The target is a DUF2288 domain-containing protein from a Porticoccaceae bacterium.

Target sequence: MDDLRDHLNLETGKISWRELQKHYAAGNVMAVCKGADLIEIAIAFHEDKRSRVESWLSDKTLFEIDDQLALKLHETDAEHWAVVIPPFVLVQET

Starting binder, a 77-residue minibinder: NPPLSFREALAIVARQRRARAIVDFARRASGEALEFLRHRISLIDPETREELRRAVRAQARSEGLDPRRFDDLIDAQ

A model of the two together, with the target as the first chain:
Amino acid sequence: MDDLRDHLNLETGKISWRELQKHYAAGNVMAVCKGADLIEIAIAFHEDKRSRVESWLSDKTLFEIDDQLALKLHETDAEHWAVVIPPFVLVQET
Amino acid sequence: NPPLSFREALAIVARQRRARAIVDFARRASGEALEFLRHRISLIDPETREELRRAVRAQARSEGLDPRRFDDLIDAQ
Repeated sequence: MDDLRDHLNLETGKISWRELQKHYAAGNVMAVCKGADLIEIAIAFHEDKRSRVESWLSDKTLFEIDDQLALKLHETDAEHWAVVIPPFVLVQET
Repeated sequence: NPPLSFREALAIVARQRRARAIVDFARRASGEALEFLRHRISLIDPETREELRRAVRAQARSEGLDPRRFDDLIDAQ
């Protein structure tokens, strides 16, 4: 657990919406609301913790970016924290 | 063939939902909204756009629409 968390932190980077948009258009982006722990959620994806992921989807902590939000993020070229858990890119606005 | 992990199954559903959202939006959109979508898609590399085109065609087919109806949206520059 601690080793995995440290590993994912090292692999987490700041990237712009410009770099994310192809993954978004392909359907591979999942967003994490501000205030939630991006790395905790990435760990749950890595470990296939179905019930944890389903809970976050249900309470909107984890969500899909709709086209209206995508337009806003594109217009501002918004910076995100991003971590890749294939085939997903998990993102959180900085 | 190993069974799908939850993560792999979720990814399939997410891609299906994305293609469904594009078809739904494009069926009802006009003018500037459709041009915004076309512009956004044009920024994707050609290989990823081909994958998206296949997913959109499959979604259109599943809804009883002409599978090629949205090709101009995906292929436009």

All structures and binding effects here were predicted from computer models of the interface, not measured.

Trial 1 made the changes I22K and L52F. Binder I22, in helix 1, had no lasting contact with the target, and L52, in helix 3, only grazed target A25. The prediction placed the pair far below the starting binder, which remained the working design. No reliable bound arrangement emerged. The old contacts do not explain this, though both residues may have supported the binder's own fold.

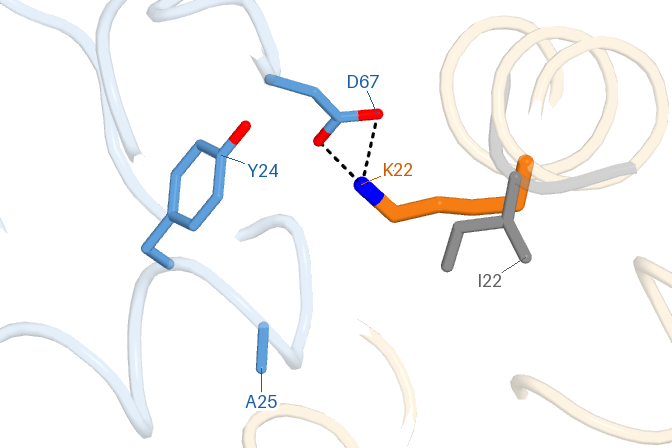
I22K near target Y24, A25 and D67, with the old side chain gray, the new one orange and target residues blue. Here and below, any dashes link polar atoms that lie close in one sampled model; only those that persist from model to model count as bonds in the text.

Trial 2 combined R17K with L52I. Binder R17, in helix 1, formed a salt bridge with target E64, while L52 brushed target A25. Predicted binding came out far weaker than for the working design, and the binder could not be placed with confidence. Lysine keeps the charge but has less reach than arginine, and isoleucine suits helices less than leucine, so either could have contributed.

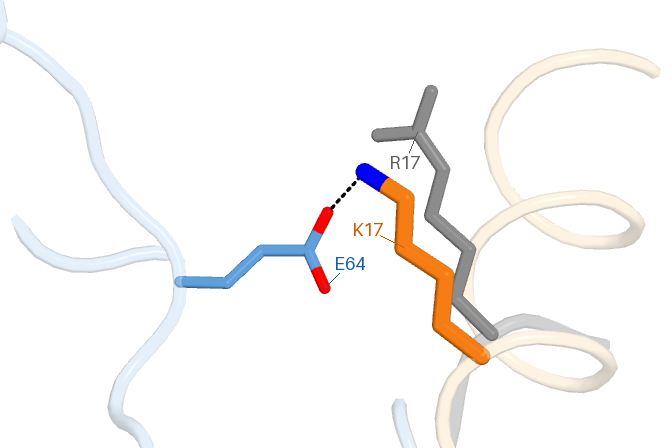
R17K beside target E64.

Trial 3 introduced R7F, A11V and H39S. In binder helix 1, R7 hydrogen-bonded to the backbone of target F45, H46 and P86, and A11 rested against target P87 and F88. Binder H39, in helix 2, had no regular partner. This variant was expected to bind far less avidly than the working design, and its position was uncertain. Phenylalanine cannot supply arginine's side-chain hydrogen bonds, a plausible cause, although valine may also have crowded the target.

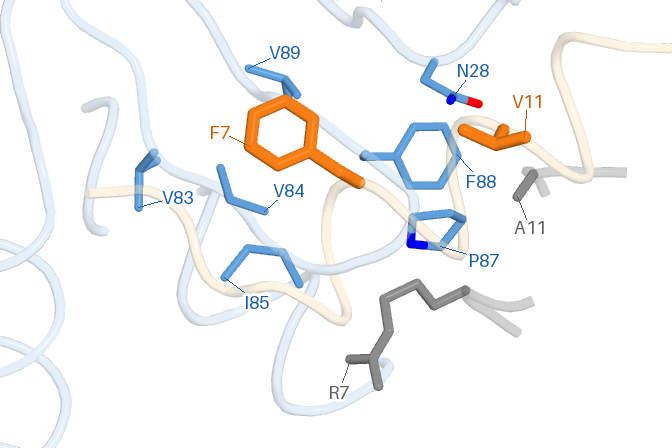
R7F and A11V, with the variant laid onto the earlier design's pose, near target N28, I85, P87 and F88.

Trial 4 tested F6D and I44Q. Binder F6, in helix 1, lay against target R50, V53 and E54, and the loop residue I44 against target K22 and A25. Relative to the working design, predicted binding deteriorated sharply, with no dependable model of the complex. Both changes replaced nonpolar contacts with polar groups, and aspartate may also have been repelled by target E54.

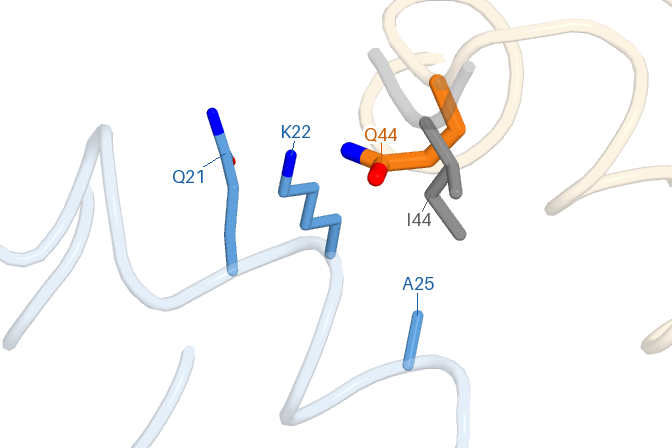
I44Q, with the variant laid onto the earlier design's pose, near target Q21, K22 and A25.

Trial 5 paired L10G with F25W, both in helix 1. Binder L10 nestled against target F45 and F88, while F25 just reached target D67. The changes were predicted to destabilize the complex greatly, and no convincing placement was found. Glycine removes the hydrophobic side chain and can loosen a helix, but tryptophan's extra bulk could share the blame.

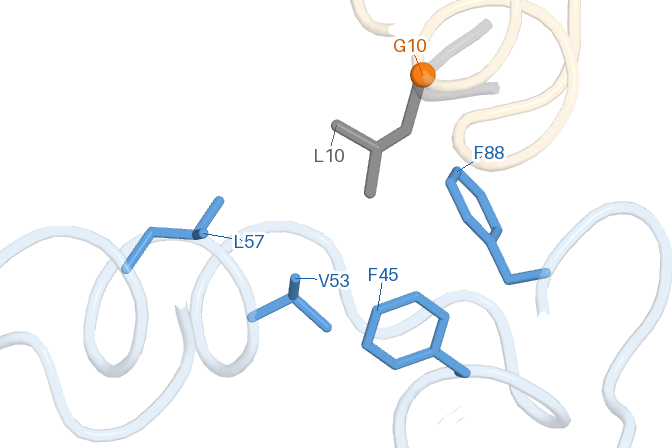
L10G near target F45, V53, L57 and F88.

Trial 6 made R40F and E50D. Binder R40, in helix 2, leaned on target Y24 and formed a salt bridge with target D67; E50, in helix 3, did not engage the target. Predicted binding worsened, and the bound arrangement was unresolved. A rigid ring may have fitted poorly where the flexible arginine lay, or aspartate may have weakened helix 3.

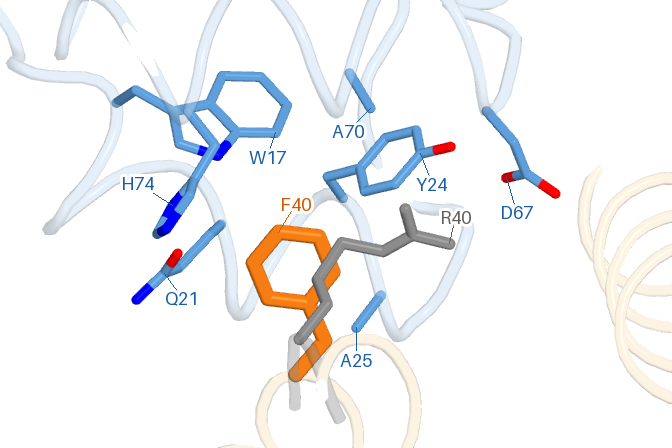
R40F near target Q21, Y24, A25 and D67.

Trial 7 combined F6Y and I74F. Binder F6 sat against target R50, V53 and E54, whereas I74, in helix 4, had no lasting target contact. The prediction placed this variant above the working design, and both changes were carried forward. Y6 kept the ring's contacts, added target D48 and hydrogen-bonded to target E54. Binder R7 also gained a salt bridge with target D48, while F36 lost touch with target L71. The new hydroxyl is the likelier explanation, since F74 made no regular contact, but the two were not separated.

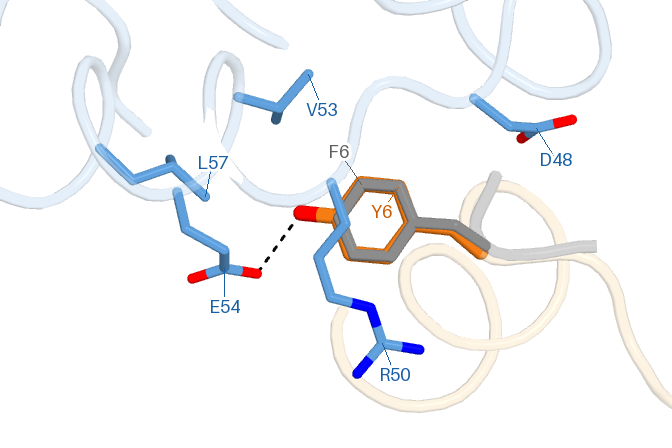
F6Y among target D48, R50, V53, E54 and L57.

Trial 8 introduced I12V in helix 1 and F36Y in helix 2. Neither old residue consistently touched the target in the working design. Computed binding came out weaker, and the pair was dropped. V12 stayed out of contact, Y36 only skimmed target H74, and binder R40 lost its contact with target A25. The tyrosine apparently gained little in this arrangement.

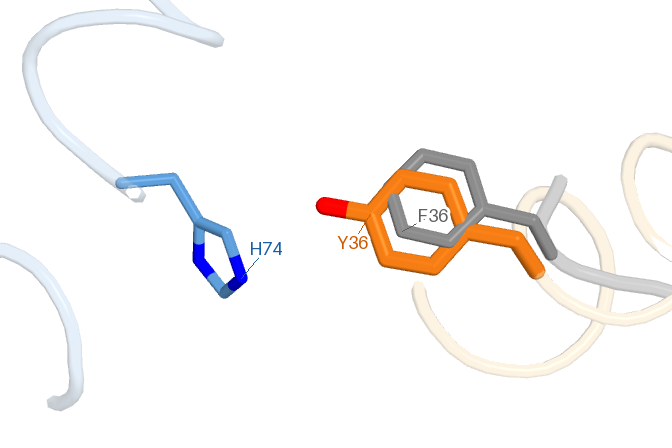
F36Y beside target H74.

Trial 9 tested F36Y with H39Y, at two helix 2 positions that lacked regular target partners. This binder was expected to bind far more avidly and became the working design. Y36 now hydrogen-bonded to target W17 and Q21 and settled against target A70, L71 and H74, while Y39 just brushed target Q21. Tyrosine suits such a site, offering a ring for the nonpolar surface and a hydroxyl for the polar groups. Because F36Y had not helped in trial 8, the gain seemed to depend on context: Y39 may have helped seat Y36, or V12 may have hindered it earlier.

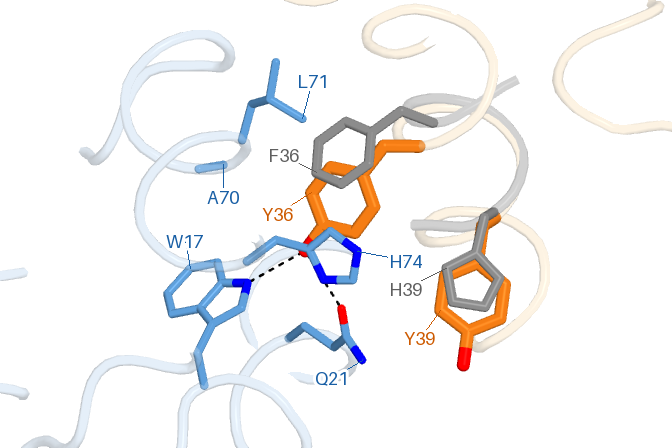
F36Y and H39Y, with the old binder laid onto the new pose, near target W17, Q21, A70, L71 and H74.

Trial 10 made S5T and D72P. The binder's loop residue S5 lightly touched target D48, and D72, in helix 4, had no partner on the target. Predicted binding persisted about unchanged, so the working design was kept. T5 made the same faint contact and P72 added none, suggesting that these peripheral positions mattered little.

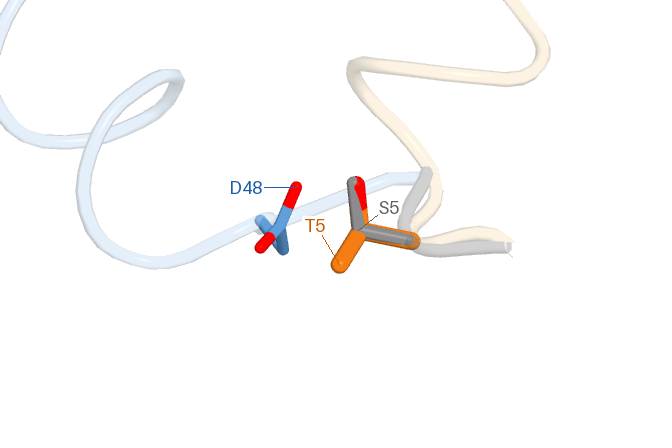
S5T beside target D48.

Trial 11 paired A14G with L43F. Binder A14, in helix 1, lay just within reach of target G27, M30, E64 and F88; L43, in helix 2, rested on target Q21 and K22. The pair was predicted to destabilize the complex severely. F43 kept both partners, but G14 retained only a trace of contact with target E64. Hydrogen bonds from binder R15 to target N28 and from binder R18 to target Y24 disappeared. Losing a small space-filling methyl group, adding a bulky ring, or both may have shifted the fit.

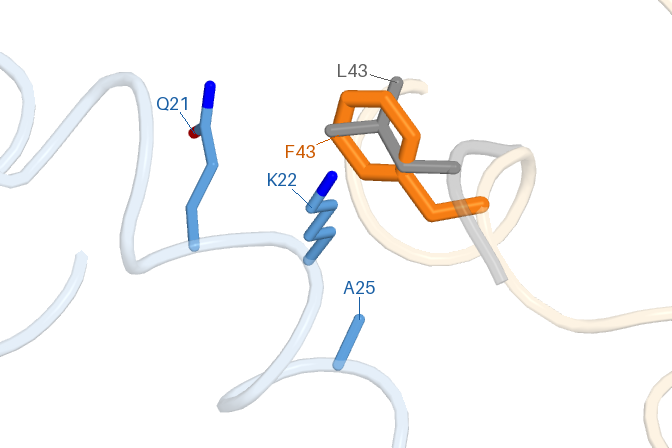
L43F near target Q21, K22 and A25.

Trial 12 combined S5T, I12V and R40L. Binder S5 grazed target D48, I12 was out of contact, and R40 met target Y24 and bridged to target D67. Predicted binding held about steady, and the changes were not adopted. L40 gave up the salt bridge but lay against target Q21, Y24 and A25. Binder R15 and R18 gained hydrogen bonds to the backbone of target A26 and A25, respectively, while R15 lost its bond to target N28. Nonpolar contact thus seemed able to replace the charge pair.

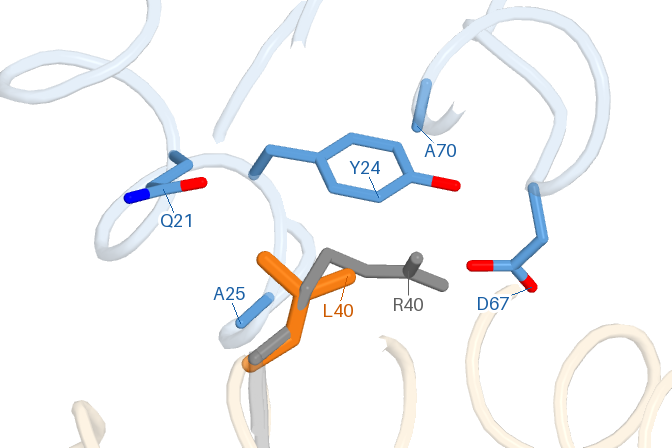
R40L near target Q21, Y24, A25, D67 and A70.

Trial 13 introduced A11E and Y39F. Binder A11 sat against target F88, and Y39 brushed target Q21. The prediction placed the variant far below the working design. E11 touched target P87 and F88, F39 still brushed target Q21, and the bonds from binder R15 and R18 to target N28 and Y24 were lost. Pressing a charge against nonpolar rings was probably costly, although the missing hydroxyl at position 39 may also have mattered.

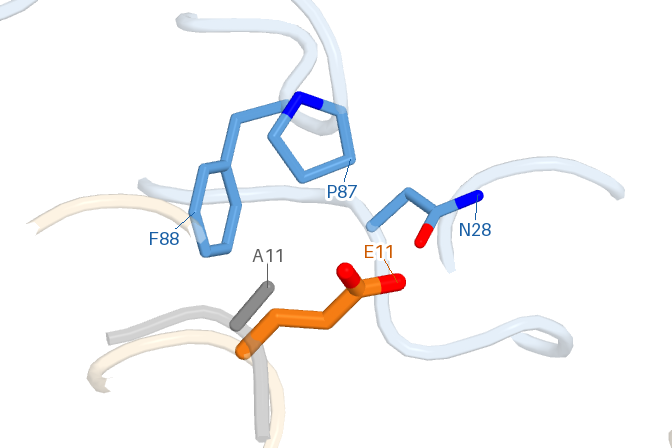
A11E near target N28, P87 and F88.

Trial 14 tested Y6F and Y36A. Binder Y6 hydrogen-bonded to target E54, and Y36 to target W17 and Q21, each with its ring against neighboring target residues. Computed binding came out far weaker than for the working design. F6 kept most ring contacts but lost the hydrogen bond and target D48, while A36 no longer engaged the target. Emptying the site at position 36 was probably the greater loss.

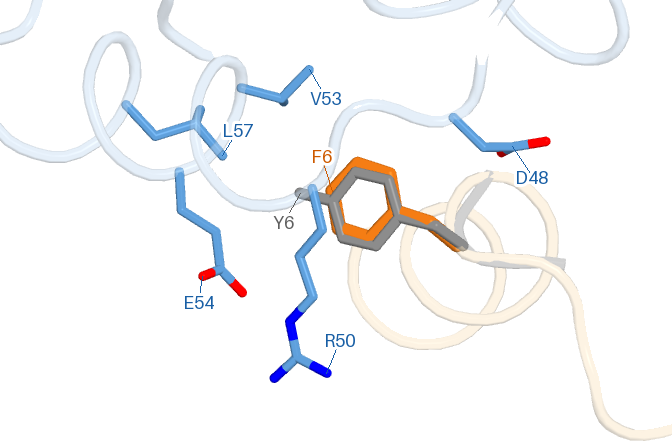
Y6F among target D48, R50, V53, E54 and L57.

Trial 15 made Y6L and L43F. Binder Y6 contacted target D48, R50, V53 and E54, and L43 contacted target Q21 and K22. The variant was expected to bind far less avidly than the working design, and no trustworthy complex emerged. Leucine lacks both tyrosine's flat ring and its hydroxyl. However, L43F had also accompanied a large predicted loss in trial 11, so either change could have been responsible.

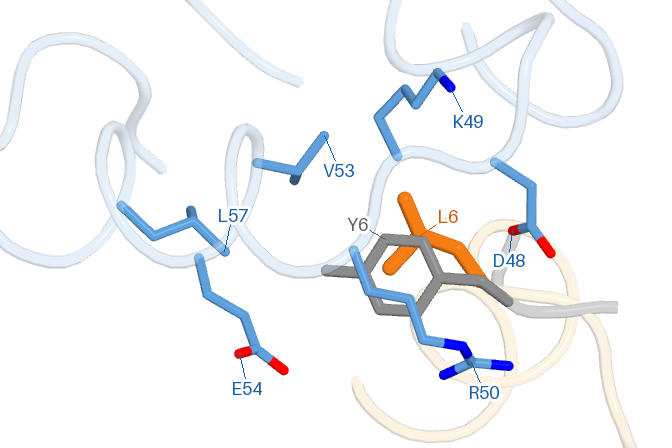
Y6L near target D48, R50, V53 and E54.

Trial 16 combined A19G, A21G and R40L. In binder helix 1, A19 had no regular partner and A21 grazed target D67, while R40 lay on target Y24 and paired with D67. Predicted binding improved, and all three changes entered the working design. The glycines added no contacts, and L40 again met target Q21, Y24 and A25. Binder R15 and R18 bonded to the target backbone as in trial 12, but now R15 kept target N28, while R18 lost its hydrogen bond to target Y24. Since R40L had brought no net gain with other companions, the glycines may have let helix 1 settle more favorably.

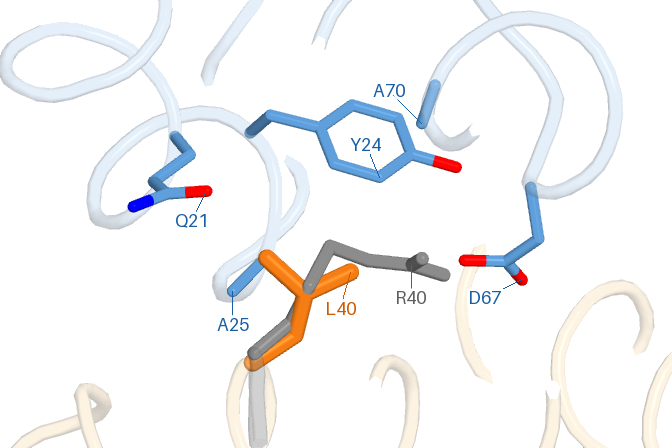
R40L near target Q21, Y24, A25, D67 and A70.

Trial 17 introduced L10K, F25H and L43V. Binder L10 lay against target M30, F45 and F88, F25 against target D67 and Q68, and L43 against target Q21 and K22. The changes were predicted to destabilize the complex and were not kept. K10 formed a salt bridge with target E54 but lost M30 and F45, H25 lost target Q68, and V43 lost target Q21. Binder E32 also came close to the like-charged target E75. The new salt bridge apparently could not offset these costs.

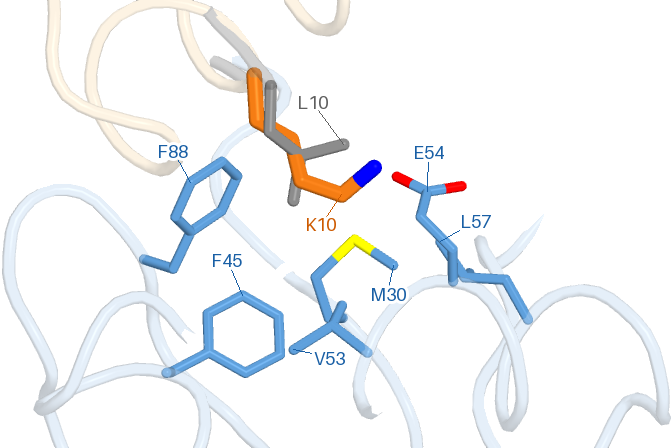
L10K near target M30, F45, E54 and F88.

Trial 18 tested R7G, Y36Q and I44Y. Binder R7 bonded to the backbone of target F45, H46 and P86 and bridged to target D48. Binder Y36 bonded to target W17 and Q21, and I44 rested on target A25 and A26. Predicted binding worsened greatly, with no credible placement of the binder. Altering two polar anchors while enlarging a nonpolar contact offered several possible causes, none isolated.

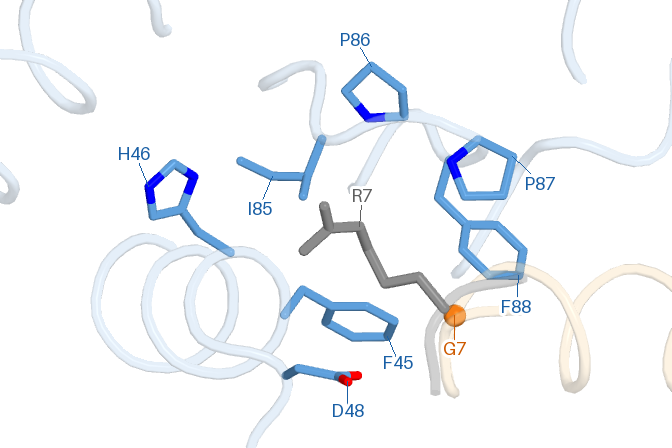
R7G near target F45, H46, D48, I85 and P86.

The best design overall came from trial 16. It carried F6Y, A19G, A21G, F36Y, H39Y, R40L and I74F, had a confidently modelled interface, and was predicted to bind far better than the starting binder.

Final binder sequence: NPPLSYREALAIVARQRRGRGIVDFARRASGEALEYLRYLISLIDPETREELRRAVRAQARSEGLDPRRFDDLFDAQ

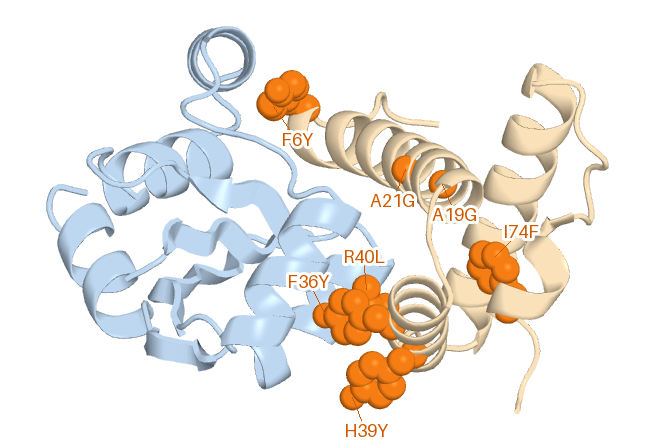
The whole final complex, with the target pale blue, the binder pale orange and side chains that differ from the start shown as orange spheres.

The predictions favored tyrosine at binder positions 6 and 36, where a ring could lie against the target and a hydroxyl could reach target E54, or W17 and Q21. Y36 did best alongside Y39. In helix 1, they favored keeping R7 for the target backbone and D48, and R15, R17 and R18 for target N28, E64 and D67, respectively. Nonpolar side chains suited the rest: L10 and small A11 against target F88, F25 against target D67 and Q68, and L40, L43 and I44 along the target stretch from Q21 to A26.

The predictions argued against charges at binder positions 10 and 11, glycine at 7, 10 or 14, phenylalanine at 40 or 43, loss of the aromatic ring at 6 or 36, and changes to L52. Every trial altered several residues, so these preferences are inferences from combinations.